Substitutions in a nanobody directed against a Bacteroidota carrier protein

The target was a carrier domain-containing protein from Bacteroidota, possibly a single domain of it: MDILNLIYESIDEINLDLESGKQIEKREDAILFGANSNLDSMGLVNLITIVEQKIEDITGEFISIADERAMSMEYNPFSDVSSLKKHVEMLLDENKN

The starting nanobody, numbered sequentially rather than by an antibody scheme, was: QVQLVESGGGLVQAGGSLTLSCVASGRTDIILIVGWFRQAPGKEREFVAAILWLLGGTNYADSVKGRFTISRDDAKNTVYLQMNSLKPEETAVYYCAAGPDISGPRSDGAYDYWGQGTQVTVSS

Modelled complex:
Amino acid sequence: MDILNLIYESIDEINLDLESGKQIEKREDAILFGANSNLDSMGLVNLITIVEQKIEDITGEFISIADERAMSMEYNPFSDVSSLKKHVEMLLDENKN
Amino acid sequence: QVQLVESGGGLVQAGGSLTLSCVASGRTDIILIVGWFRQAPGKEREFVAAILWLLGGTNYADSVKGRFTISRDDAKNTVYLQMNSLKPEETAVYYCAAGPDISGPRSDGAYDYWGQGTQVTVSS
Repeated sequence: MDILNLIYESIDEINLDLESGKQIEKREDAILFGANSNLDSMGLVNLITIVEQKIEDITGEFISIADERAMSMEYNPFSDVSSLKKHVEMLLDENKN
Repeated sequence: QVQLVESGGGLVQAGGSLTLSCVASGRTDIILIVGWFRQAPGKEREFVAAILWLLGGTNYADSVKGRFTISRDDAKNTVYLQMNSLKPEETAVYYCAAGPDISGPRSDGAYDYWGQGTQVTVSS
């Protein structure tokens, strides 16, 4: 599974509803939430929901991205694309046999 | 600018229950986490519980797990702290806090906005 591409596809979906000047760039250092972010809290929730759905479509298993584990990291997993990718990778690795 | 207003504090007997409310207003679109902290006289402020705004994930201090429940009502921009089986040592001012960064949620330094606090007194 290509996690980075899955996140970029999710960004494409939310960008359909955003004004052209407020769209999220598809690159690893793109800011998702925080200072100078184009997403508000609801926009971030929408992005996370799409990522969760795409993972479930591929794996057949729902994995919550925003549970207690998201709050136990030494970094904010929702701040940028690379941080979200790292968090998703960690969650998927925990589910492997 | 986020404003947080706590309510629901008061006097309760040991073993009793109390529900605190925290109403958020202003720039609630920048909030991602809400936490509860408490400060007893002569002690440092300590973490109680946190919840991810709109997302629902929770985190509890070990001392309150199983007795306290943090929850939310998104339509009212309100976070609740249900406190059961209260102990006299839980007498404190309880503060609601909020911010955009979910890293380090047990540290009061992680939160940008604070309410004025509500007094909870647990009699023995």

All structures and binding changes described here came from computational prediction, not from measurement.

The first design, G57→F + N59→R in CDR2, was predicted to impair binding relative to the starting nanobody, which remained the reference. F57 lay against target A66 and D67, which glycine had only grazed. R59 traded packing on target M71 for hydrogen bonds to S72 and the E68 backbone. Nanobody L32 and L52 also lost contact with target F78 and A66, respectively, so the new interactions may have cost more in nonpolar packing than they returned.

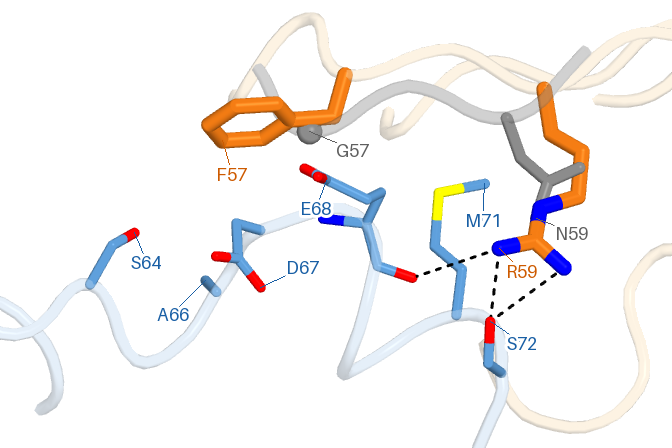
G57→F + N59→R near target A66, D67, E68, M71 and S72, with old side chains gray, new ones orange and target residues blue. These views use one predicted model apiece and draw its polar contacts as dashes; the text follows the consensus of the predictions, so the two can differ.

L32→Y + S103→Y was predicted to be severely damaging. In CDR1, L32 had rested on target F33, L44 and F78, while S103 in CDR3 had met target Y75 and N76. The variant could not be placed reliably, leaving it unclear whether either site lacked room for tyrosine.

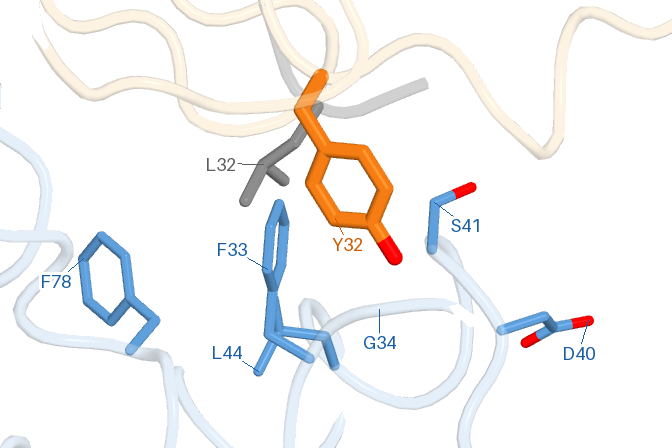
L32→Y with target F33, L44 and F78.

The pair D29→Y + P100→L was predicted to be tolerated, with no clear gain, and the reference stood. Y29 in CDR1 added packing on target D40 and kept the hydrogen bonds to S41, which use the nanobody backbone and so need no particular side chain. Position 100 in CDR3 stayed marginal, and other contacts were both gained and lost.

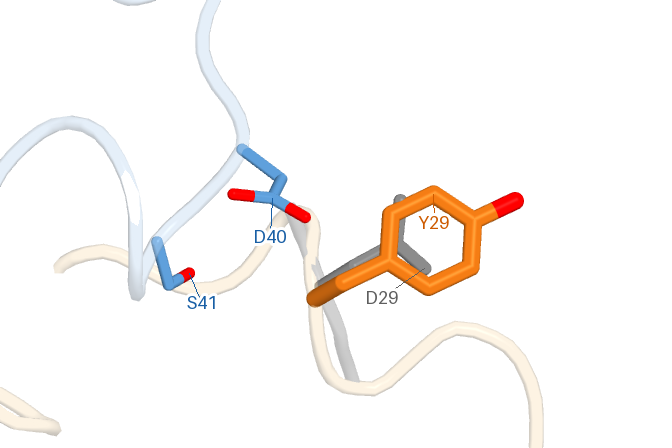
D29→Y beside target D40 and S41.

D29→G + T58→L was predicted to improve binding and became the reference. G29 preserved the backbone hydrogen bonds to target S41, and L58 in CDR2, like threonine, only skirted target E68 and M71. The contacts did not explain the gain, although removing a negative charge near target D40 may have helped.

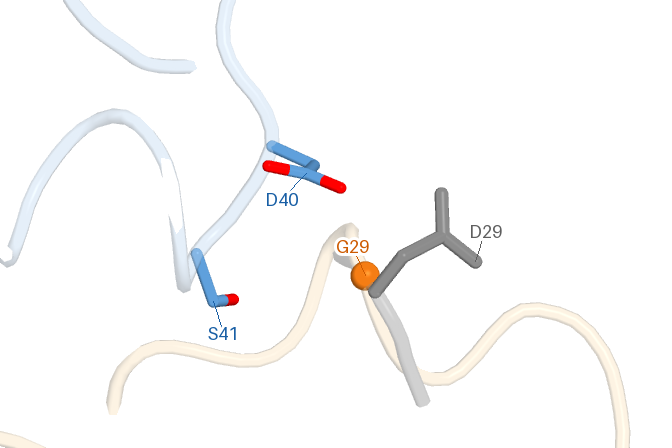
D29→G beside target D40 and S41.

With L58→T + I102→L, predicted binding improved again. Restoring threonine left position 58 peripheral. In CDR3, I102 had contacted target A70, M71, P77 and F78, whereas L102 lay against N76, P77 and F78. Nanobody L55 gained target L44, while nanobody D101 lost target N76. Since leucine and isoleucine differ only in branching, a better fit was a plausible cause. The new reference carried G29 and L102.

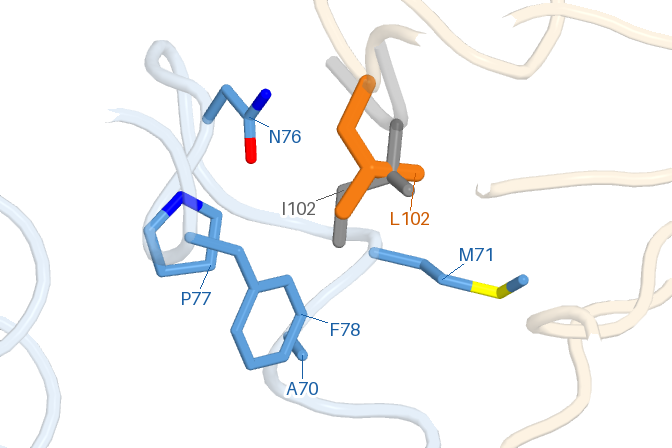
I102→L among target A70, M71, N76, P77 and F78.

N59→V + P105→K was predicted to be damaging. Both positions still touched target M71, and K105 in CDR3 added hydrogen bonds to the backbone of target M71 and M73. However, nanobody L55 lost target F78. That loss, or removal of the proline that restrained the loop, may have outweighed the added bonds.

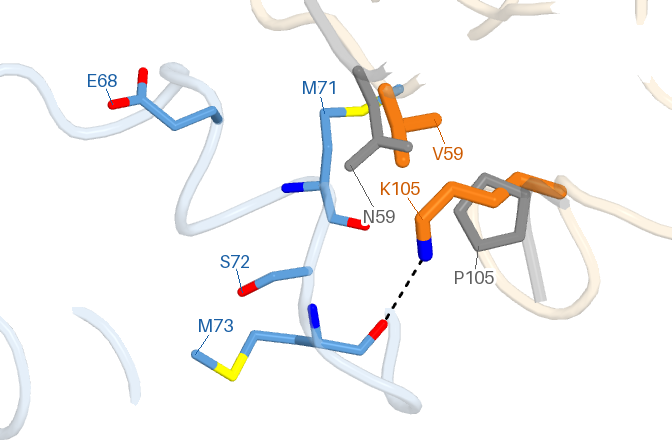
P105→K + N59→V near target E68, M71, S72 and M73.

A large impairment of binding was predicted for L52→F + N59→D. F52 in CDR2 kept target A66 and M71 and reached F78, but D59 nearly lost M71 and put a negative charge near E68. Despite some gains elsewhere, nanobody I31 lost its backbone hydrogen bond to target S41, and nanobody L55 lost target L44. The bulkier ring, the charge or both may have disturbed the fit.

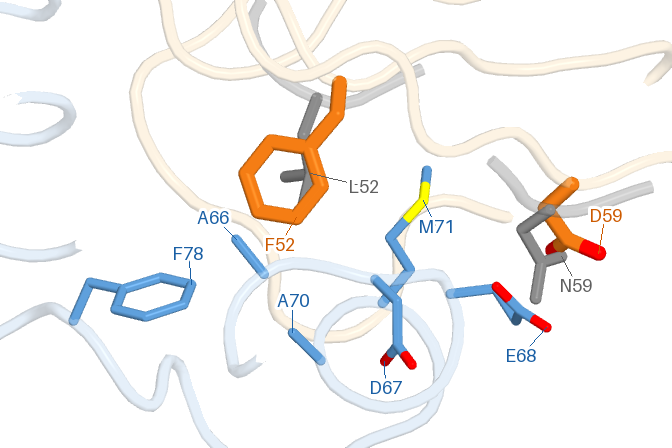
L52→F + N59→D with target A66, E68, M71 and F78.

I30→T + L54→G was predicted to impair binding sharply. Position 30 in CDR1 hardly met the target with either side chain. By contrast, L54 in CDR2 had covered target S41 and M42, while glycine merely brushed V45, and the neighboring nanobody L55 lost target L44. Loss of the leucine's nonpolar surface was the likelier cause.

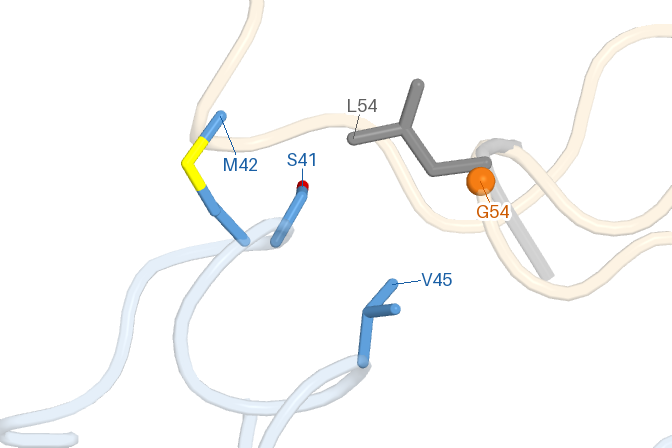
L54→G facing target S41, M42 and V45.

The design G29→D + L54→D was predicted to be highly damaging. D54 contacted target S41, M42 and V45 and formed a hydrogen bond to S41, but nanobody residues 29 and 31 each lost a backbone hydrogen bond to that serine. Shielding a carboxylate from water against methionine and valine is generally costly, and the aspartate restored near target D40 may have added to the penalty.

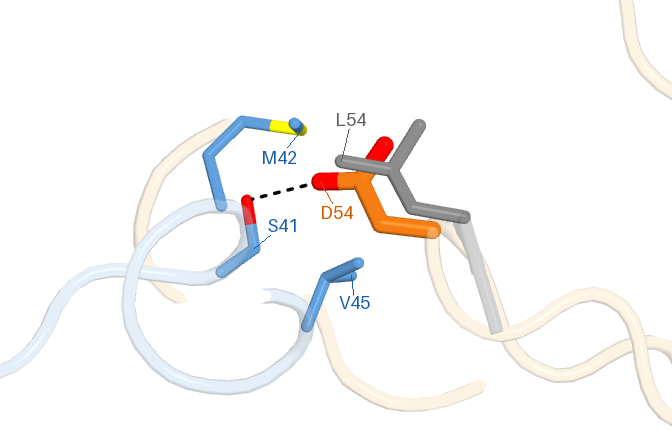
L54→D facing target S41, M42 and V45.

N59→L + A110→G was predicted to be advantageous. L59 kept the contact with target M71 and extended it to E68, whose side chain has a nonpolar stem beneath its charged tip. Position 110 in CDR3 made no persistent contact before or after. The leucine offered the more direct explanation, though an effect of glycine on the loop could not be excluded. Both joined G29 and L102 in the reference.

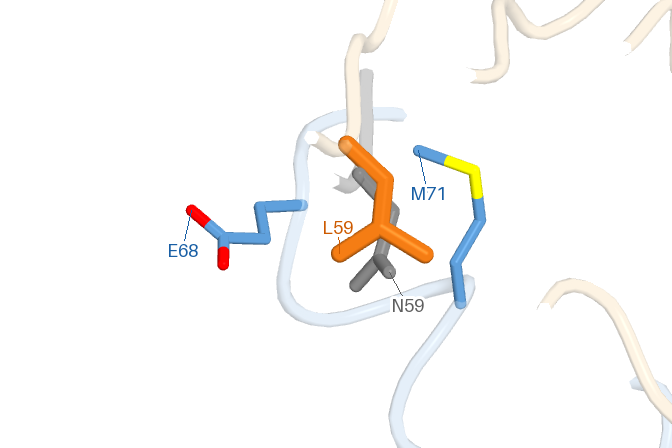
N59→L against target E68 and M71.

G29→S + L52→I was predicted to impair binding. S29 kept the bonds to target S41 and added packing on D40. I52 retained target A66 and M71 but lost F78, and nanobody L55 lost both target L44 and F78. CDR3 gained some contacts and shed another. Branching close to the backbone at position 52 may have loosened the packing around target F78.

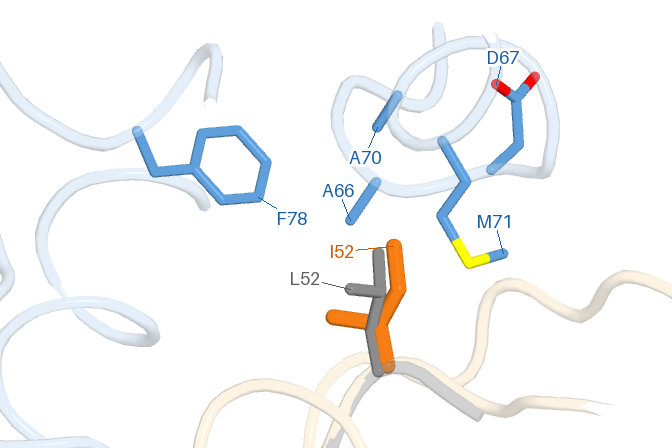
L52→I with target A66, M71 and F78.

For I31→N + L52→M, the prediction was a severe impairment of binding. I31 had hydrogen-bonded through its backbone to target S41, and L52 had bridged target A66, M71 and F78. No dependable model of the complex emerged, so the loss could not be traced to either substitution.

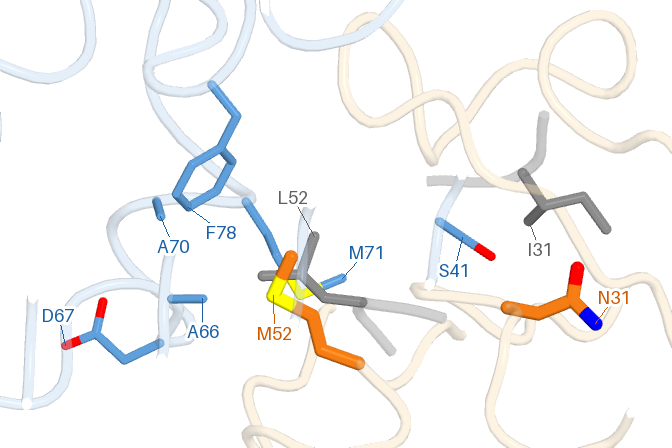
L52→M + I31→N with target S41, A66, M71 and F78.

L55→A + L102→Y was predicted to be strongly damaging. L55 in CDR2 had nestled among target L44, V45, I48, A66 and F78, a hydrophobic patch that alanine could scarcely reach. Y102 formed a hydrogen bond to the target A70 backbone and contacted M71 and N76, but gave up F78. Both positions thus released target F78, which probably contributed to the decline.

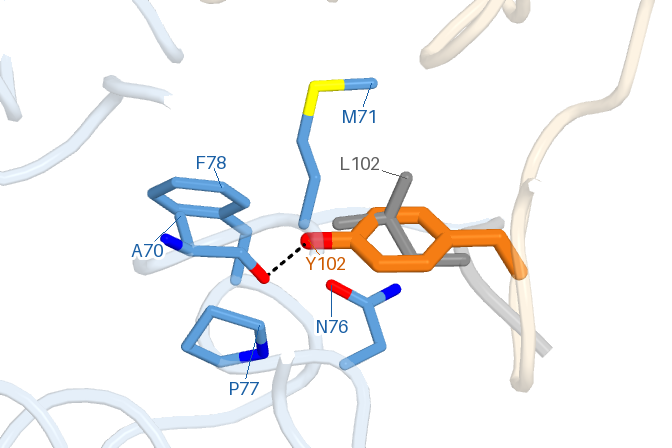
L102→Y among target A70, M71, N76, P77 and F78.

G29→D + L55→G was likewise predicted to impair binding greatly. It returned a negative charge to the residue bonded to target S41 and removed the side chain that had filled the patch around target V45 and I48. The binding mode was too uncertain to interpret, but the result agreed with that of the alanine design in suggesting a need for bulk at position 55.

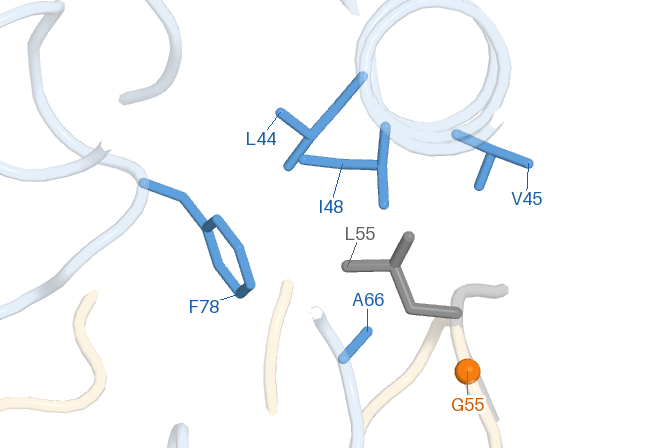
L55→G facing target L44, V45, I48, A66 and F78.

The substitutions G57→W + L59→Y were predicted to be very damaging. In the reference, G57 made a backbone-to-backbone hydrogen bond with target A66. W57 still bonded to that backbone and lay on A66 and D67, while Y59 kept target M71 but lost E68. Nanobody I31, L52 and L55 lost contacts with target S41, F78 and L44, respectively. As with F57, added bulk may have shifted the nanobody away from its better contacts.

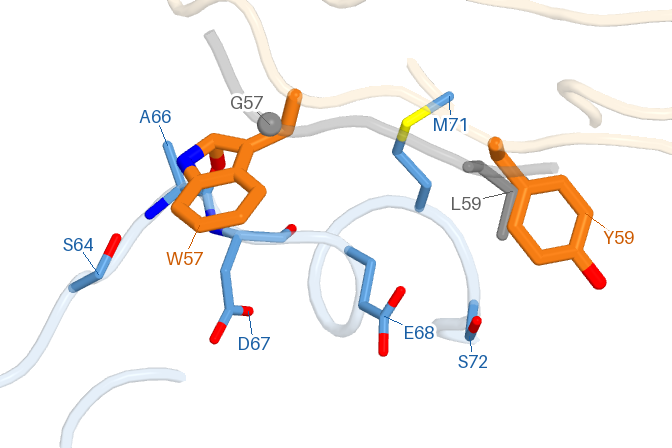
G57→W + L59→Y near target A66, D67, E68 and M71.

Predicted binding was also impaired by L59→V + P105→M. The shorter valine held target M71 but no longer reached E68. M105 contacted target M71 as proline had, while nanobody I33 lost that residue. Nonpolar character alone was apparently insufficient here, and reach or loop rigidity may also have mattered.

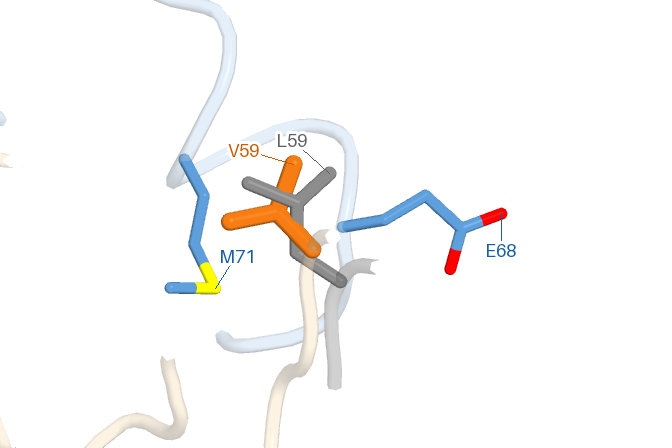
L59→V against target E68 and M71.

L54→Q + P105→K was predicted to impair binding heavily. Q54 only grazed target S41 and abandoned M42 and V45, K105 had no lasting contact in place of proline's packing on target M71, and nanobody G29 lost one hydrogen bond to target S41. Polar replacements seemed poorly suited to these two methionine-containing surfaces.

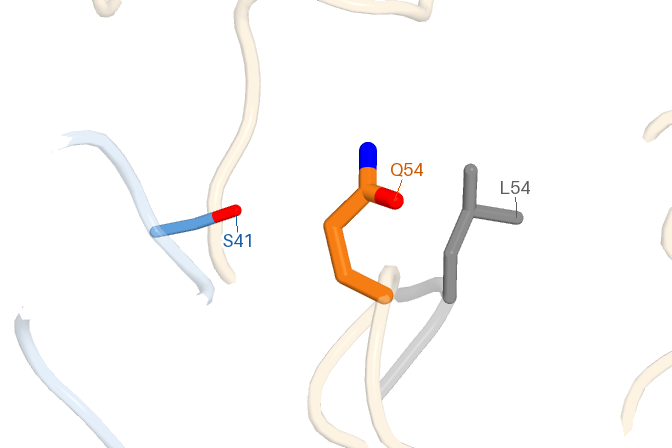
L54→Q near target S41, with the old nanobody superimposed on the new pose.

The best design overall carried D29→G + N59→L + I102→L + A110→G. Its interface was modelled with confidence, and it was predicted to bind far better than the starting nanobody.

Its sequence was: QVQLVESGGGLVQAGGSLTLSCVASGRTGIILIVGWFRQAPGKEREFVAAILWLLGGTLYADSVKGRFTISRDDAKNTVYLQMNSLKPEETAVYYCAAGPDLSGPRSDGGYDYWGQGTQVTVSS

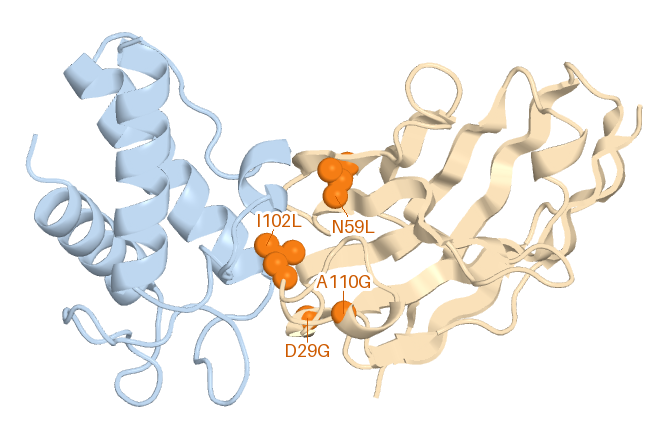
The whole final complex, with the target pale blue, the nanobody pale orange and side chains that differ from the start shown as orange spheres.

For this target, the predictions favored medium-sized aliphatic side chains on a largely nonpolar surface, though the paired substitutions left individual contributions uncertain. Nanobody L55 filled the patch of target L44, V45, I48, A66 and F78, and L54 covered S41, M42 and V45. Nanobody L32, L52 and L102 converged on target F78, while I33, L52, L59 and P105 surrounded target M71. Backbone hydrogen bonds from nanobody G29 and I31 to target S41, and from G57 to target A66, completed the interface.

The favored pattern was therefore leucine at nanobody positions 32, 52, 54, 55, 59 and 102, glycine at 29 and 57, and proline at 105. The predictions argued against truncating L54 or L55, placing polar residues at 54 or charged ones at 59, reshaping L52, and introducing aromatic rings at 32, 57, 59 or 102. Extra side-chain hydrogen bonds did not rescue designs that gave up nonpolar packing or the backbone bonds to target S41.